Target, the HTH-type transcriptional regulator YidP from Klebsiella (possibly a single domain of it): MGVTNYRNKVIEFTLLDAPPAIAQQLKIQPGEKVYYVRRLRLIDEVPILVENSYIPFATFPWLSVGNLEQSKFNYFKKECHITIIESHRSYTPVLATREQAELLQVAPNSLLLRVQSISYAQNRAIVDFSEIYQNTSKYNVKHITRR

Starting binder, a nanobody of 126 residues: QVQLVESGGGLVQAGGSLRLSCAVSGRTDGILVNGWFRQAPGKEREFVAGIFSESGSTYVADSAKGRFTISRDNAKNSVYLQMDSLKPEDTALYYCAAPTLERTGRGLRGIIRIYWGQGTQVTVSS

Predicted structure:
């Protein structure tokens, strides 16, 4: 009978001019500002995924580390009045990089599942492009999508 | 690096108007947005209005739409919040704030830091 303790650890939170490929994914102009966010998700203090996200600055100019240690989409909804209505995901098996293996506490070159996700707000603007690297050999990660 | 000083608060009757000022000084070249927040006693700080430095575009919280206007005077390095049709529920400590990009000297990446003023009290009597 386990109680699952979930938390996010922010390992990077920076702002940059959007690289061309990222601007294309977010459908913003090249050079517009984006946040780059790296988060480690832990269940019962075991790292289960690392998430790299690009988030448009103009939509969320008040985003903070504290918001990112919580559910970011809940922050978008509650504080920014931005509701994610649709996400497009693709799934690709990849080998862990050395850094990912260290972060996830797995052997070098372990197989991870890369989930690329693009999330749309109610006005159809793209508000998040994320690459999530999941270790599926130790924990099953379940997602429930309501439509 | 950035200093923000609010002024213009006070006591006003419901239906009245106030204009808040935020004097901006220091290293202002990295400021991306100027904004106003408010915090009533026992409540969380909430967003009121913002103005983007580059475009001059403004945006206002739903609770203030049609009543509050944010503007900037570059010659005076000041940001203003014009508050009209004030209601008792607008009573709060009002803060100006500025998300600012601070580059580390390597590449195009930088950290973002939000500077806050000390606040100015607005009290709206019924």
């Amino acid at each position: 009978m386990g109680v699952t303790n979930y938390r996010n650890k922010v390992i990077e939170f920076t702002l940059l001019d959007a690289p061309p490929a990222i601007a294309q994914q977010l459908k913003i102009q090249p050079g517009e500002k984006v946040y780059y966010v790296r988060r480690l998700r832990l269940i019962d203090e075991v790292p289960i995924l690392v998430e790299n996200s690009y988030i448009p600055f103009a939509t969320f100019p008040w985003l903070s580390v504290g918001n990112l240690e919580q559910s970011k989409f809940n922050y978008f909804k509650k504080e920014c009045h931005i509701t994610i209505i649709e996400s497009h995901r693709s799934y690709t098996p990849v080998l862990a990089t050395r850094e990912q293996a260290e972060l996830l506490q797995v052997a070098p070159n372990s197989l991870l599942l890369r989930v690329q996700s693009i999330s749309y707000a109610q006005n159809r603007a793209i508000v998040d492009f994320s690459e999530i690297y999941q270790n599926t050999s130790k924990y099953n990660v379940k997602h429930i999508t309501r439509r | 690096q950035v200093q923000l000083v609010e002024s213009g608060g006070g006591l006003v009757q419901a239906g009245g108007s106030l204009r808040l000022s935020c004097a901006v000084s220091g290293r202002t070249d990295g400021i991306l947005v100027n904004g106003w927040f408010r915090q009533a006693p026992g409540k969380e700080r909430e967003f009121v209005a913002g103005i983007f430095s580059e475009s001059g575009s403004t945006y206002v919280a739903d609770s203030a739409k049609g009543r509050f206007t944010i503007s900037r005077d570059n010659a005076k390095n000041s940001v203003y919040l014009q508050m009209d049709s004030l209601k008792p529920e607008d009573t709060a400590l009002y803060y100006c704030a500025a998300p600012t990009l601070e580059r580390t000297g390597r590449g195009l990446r930088g950290i973002i830091r939000i500077y806050w003023g000390q606040g100015t009290q607005v009290t709206v009597s019924s």

The site on YidP had two parts. One was a strand surface formed by E12 to L16, K33, Y35 and Y36. The other comprised helical F57 and A58 and a loop carrying P61 and W62. The nanobody's CDR3 lay along the strands, while its V33, F37, F47, Y59, A97, P99 and I114 surrounded the target's W62. Numbering is sequential along each chain and follows no antibody scheme.

The structures and effects on binding described here were not measured, and are presumably reasonable guesses from a structure prediction model. Each variant was compared with the parent sequence, the best design up to that point.

I112→P, in CDR3, left predicted binding about unchanged. Isoleucine had packed against the target's F13 and Y35, and proline also reached T14 and L15. The wider contact brought no clear benefit, so the parent sequence stayed.

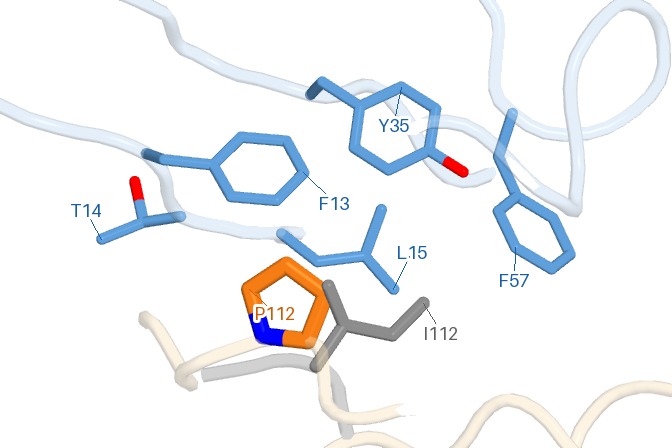
I112→P beside the target's F13, T14, L15 and Y35, with the old side chain gray, the new one orange and target residues blue. Throughout, dashed lines are the polar contacts of just the one model drawn; the description keeps to bonds found in a majority of the models.

P99→Y, also in CDR3, made a far poorer predicted binder. Proline had rested on the target's W62, but with tyrosine the model could not place the nanobody reliably. The large ring probably did not fit.

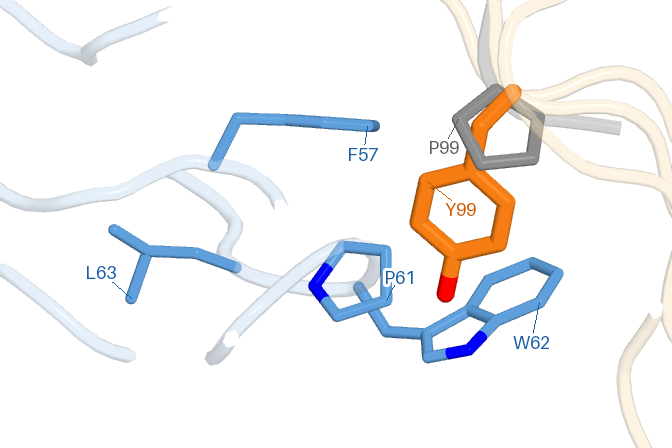
P99→Y laid onto the parent's pose, near the target's F57, P61 and W62.

With V33→Y in CDR1, the nanobody was much less likely to bind, by the model. Valine had touched the target's F57 and W62, and the variant had no dependable pose. A short side chain seems to suit the space by these two rings.

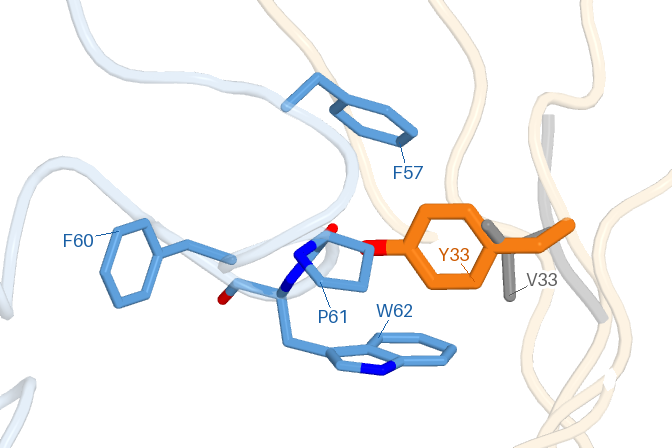
V33→Y laid onto the parent's pose, with the target's F57, F60, P61 and W62.

Y59→H in CDR2 gave about as good a predicted binder as the parent sequence, and was not kept. Tyrosine's hydrogen bond to the target's W62 vanished, and the shorter histidine made no lasting contact. That bond appeared dispensable.

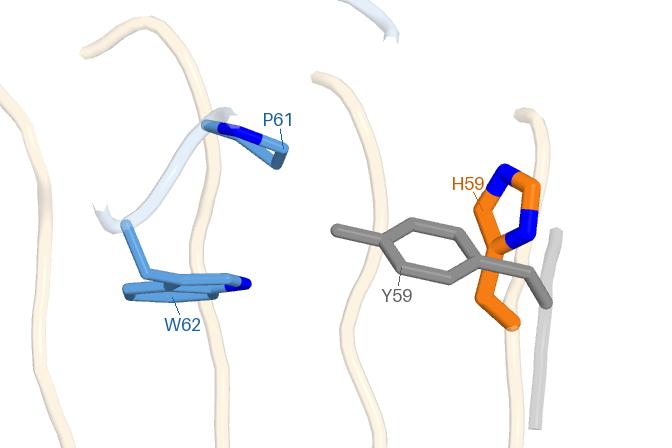
Y59→H next to the target's P61 and W62.

The CDR2 mutation F52→M produced a much poorer predicted binder. Phenylalanine had lain against the target's A58, whereas methionine left the docking uncertain. A flexible chain may be no substitute for a flat, rigid ring against this helix.

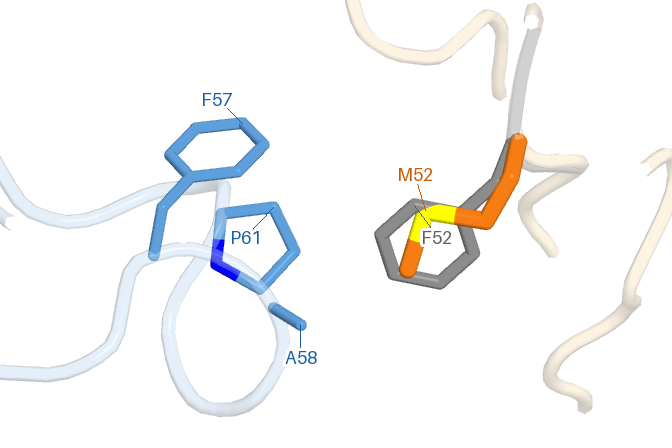
F52→M laid onto the parent's pose, by the target's F57, A58 and P61.

G110→K in CDR3 made binding less likely, by the model. Glycine had formed a backbone-to-backbone hydrogen bond with the target's L15. Lysine made a backbone hydrogen bond to T14 instead, and the binder's R109 lost hold of the target's T14 and L16. Despite new contacts elsewhere, including a backbone bond from the binder's I112 to the target's F13, the loop seemed to fit better with glycine.

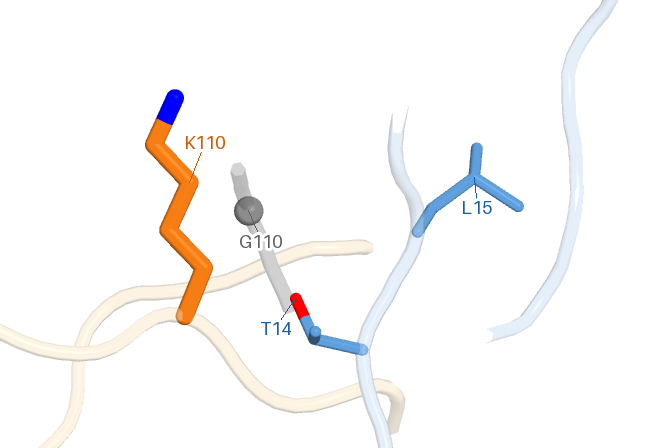
G110→K alongside the target's T14 and L15.

L32→M in CDR1 yielded a far poorer predicted binder. Methionine kept leucine's contact with the target's F57 and added L15 and K33. However, the binder's F52 left the target's A58, and its L101 left L15. The longer chain may have displaced its neighbors, at a cost the new contacts could not repay.

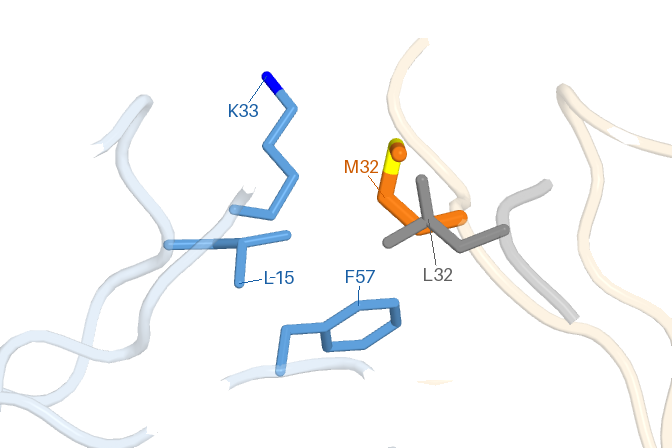
L32→M with the target's L15, K33 and F57.

After R109→H in CDR3, the nanobody was a poorer predicted binder. Arginine had formed a salt bridge with the target's E12, hydrogen-bonded to T14 and packed against T14, L16 and Y36. Histidine only grazed E12. The binder's E54 gained a salt bridge to the target's K33, but its L101 and G110 both lost the target's L15, so the cost may have come from unsettling the loop.

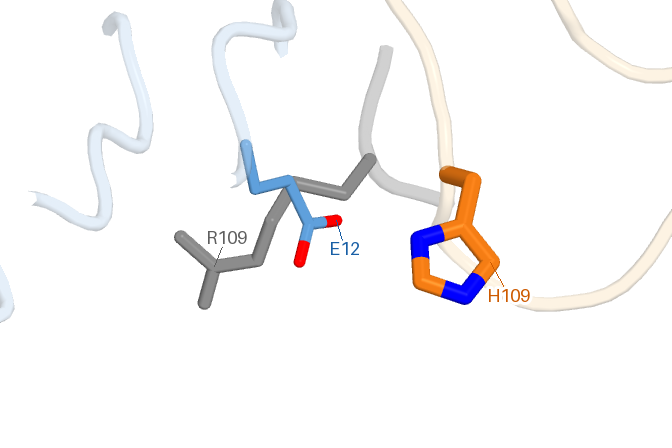
R109→H near the target's E12, with the parent laid onto the variant's pose.

G35→Q, in the binder's CDR1, left it far less likely to bind, by the model. Glycine had only brushed the target's W62, and glutamine gave no trustworthy pose. The missing side chain probably left room for the tryptophan.

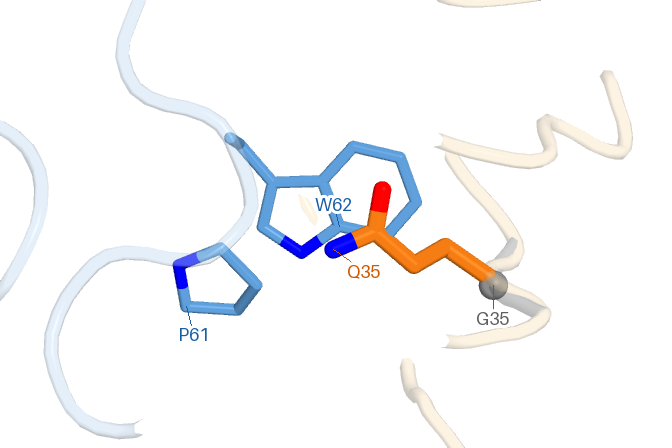
The binder's G35→Q laid onto the parent's pose, by the target's P61 and W62.

A97→L in CDR3 gave a much poorer predicted binder. Alanine had sat against the target's W62, and with leucine no convincing complex emerged. Extra hydrophobic bulk probably crowded the space the ring needed.

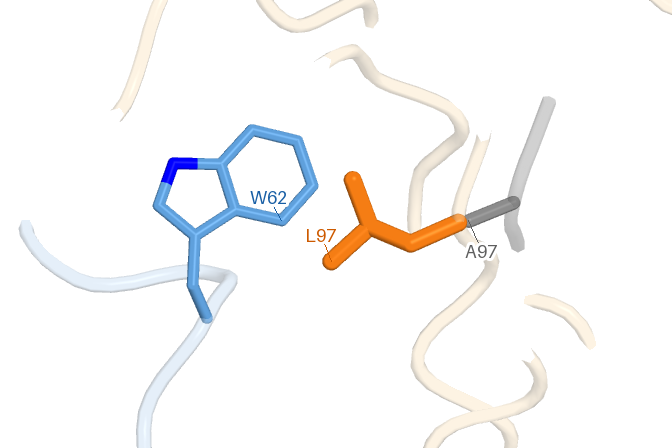
A97→L beside the target's W62.

R103→Y in CDR3 made the nanobody neither more nor less likely to bind, by the model. Arginine had been close to the target's K33, another positive charge, while tyrosine had no persistent contact. Removing the apparent repulsion achieved little, and the parent sequence stood.

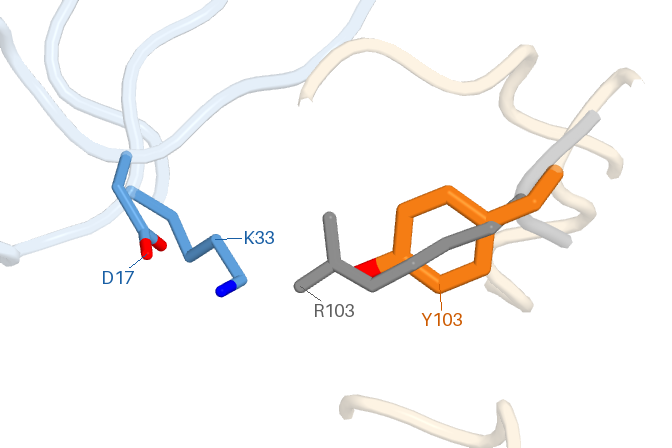
R103→Y with the target's D17 and K33.

R103→E, at the same position, resulted in a far poorer predicted binder. Glutamate might have paired with the target's K33, but found no stable partner. The binder's R109 lost its hydrogen bond to the target's T14, and G110 lost its backbone bond to L15. Since tyrosine was tolerated, the negative charge may have disturbed the loop.

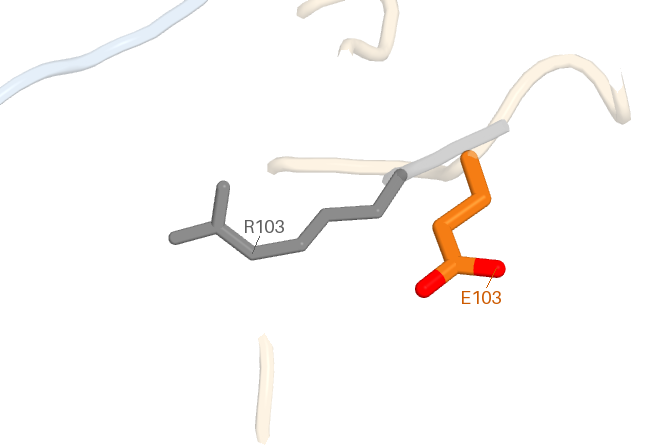
R103→E, with the parent laid onto the variant's pose and no target residue close enough to draw.

P99→T in CDR3 produced a better predicted binder, which became the parent sequence. Where proline had touched the target's W62, threonine packed against F57 and hydrogen-bonded to the backbone of P61. The binder's V33 let go of the target's F57 as its F52 gained that contact, and its I112 reached T14. Threonine plausibly offered a hydrogen bond donor, which proline lacks, without tyrosine's bulk.

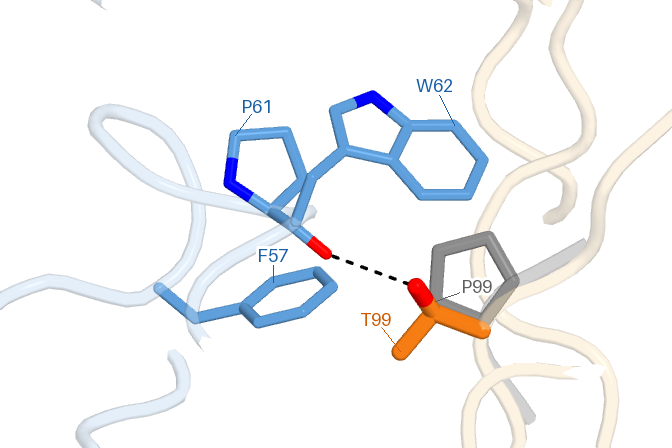
P99→T among the target's F57, P61 and W62.

I112→P, now combined with T99, made binding more likely, by the model, and was carried forward. Both isoleucine and proline touched the target's F13, T14, L15 and Y35, so contacts did not explain the gain. Proline may have stiffened CDR3 in a shape that helped only once T99 was present. A mutation that is neutral in one parent sequence can matter in another.

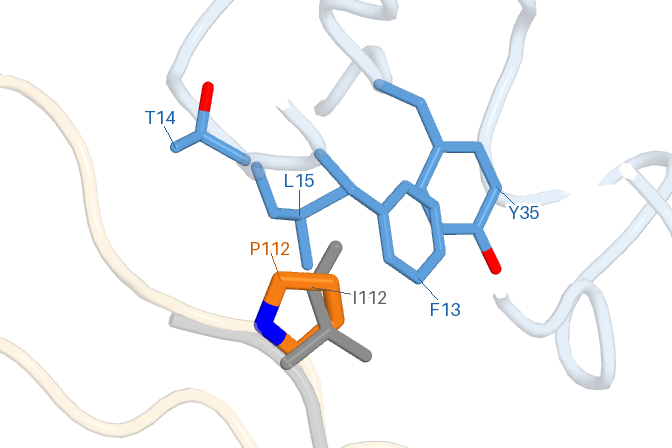
I112→P in the T99 background, against the target's F13, T14, L15 and Y35.

R109→G in CDR3 left an about equally good predicted binder, and was not adopted. In this parent sequence, arginine packed against the target's T14, L16 and Y36 but no longer bridged to E12. Glycine barely reached L15 and L16. The side chain thus looked expendable here, and histidine's earlier cost may have reflected its shape or the different background.

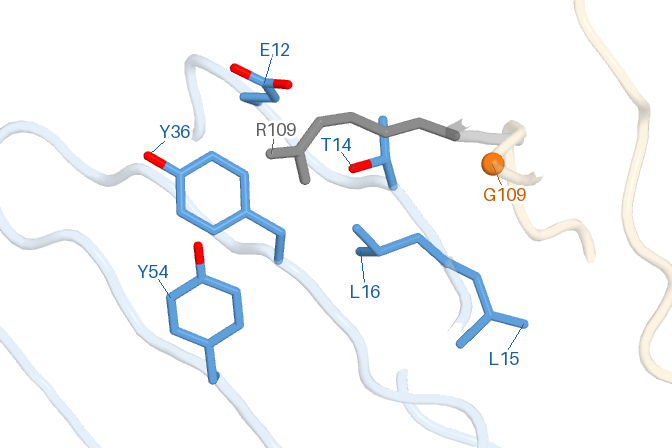
R109→G with the target's E12, T14, L16 and Y36.

V33→M in CDR1 gave a poorer predicted binder. Methionine touched the target's P61 and W62 just as valine did, but the binder's Y59 lost its hydrogen bond to W62. That bond had seemed dispensable earlier, so crowding, as suspected with tyrosine at position 33, may be the better explanation.

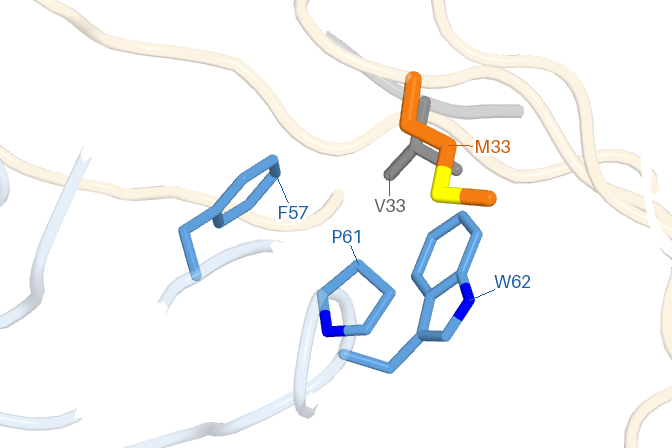
V33→M near the target's F57, P61 and W62.

The best design carried P99→T and I112→P. It was a far better predicted binder than the starting nanobody, with a confidently modelled interface.

Final sequence: QVQLVESGGGLVQAGGSLRLSCAVSGRTDGILVNGWFRQAPGKEREFVAGIFSESGSTYVADSAKGRFTISRDNAKNSVYLQMDSLKPEDTALYYCAATTLERTGRGLRGIPRIYWGQGTQVTVSS

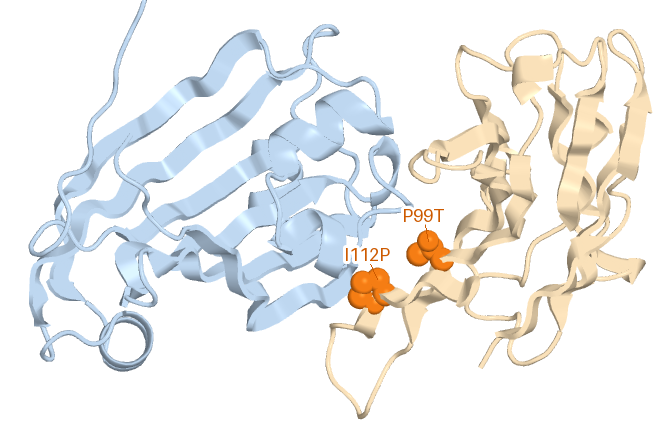
The final complex, with the target pale blue, the binder pale orange and the mutated side chains as orange spheres.

For this target, the predictions favor a close-fitting pocket around its W62, lined by the binder's F37, F47 and I114, with small residues at binder positions 33, 35 and 97. Near the target's F57, A58 and P61, they favor the binder's L32, an aromatic ring at 52 and a compact hydrogen bond donor such as threonine at 99. Along the target's F13 to L15, they favor the binder's L101, glycine at 110 for backbone pairing, and proline at 112 when T99 is present. Binder positions 59, 103 and 109 each tolerated a substitution, though glutamate at 103 and histidine at 109 were disfavored. Above all, the predictions argue against added bulk around the target's W62 and against changes that pull CDR3 away from its L15.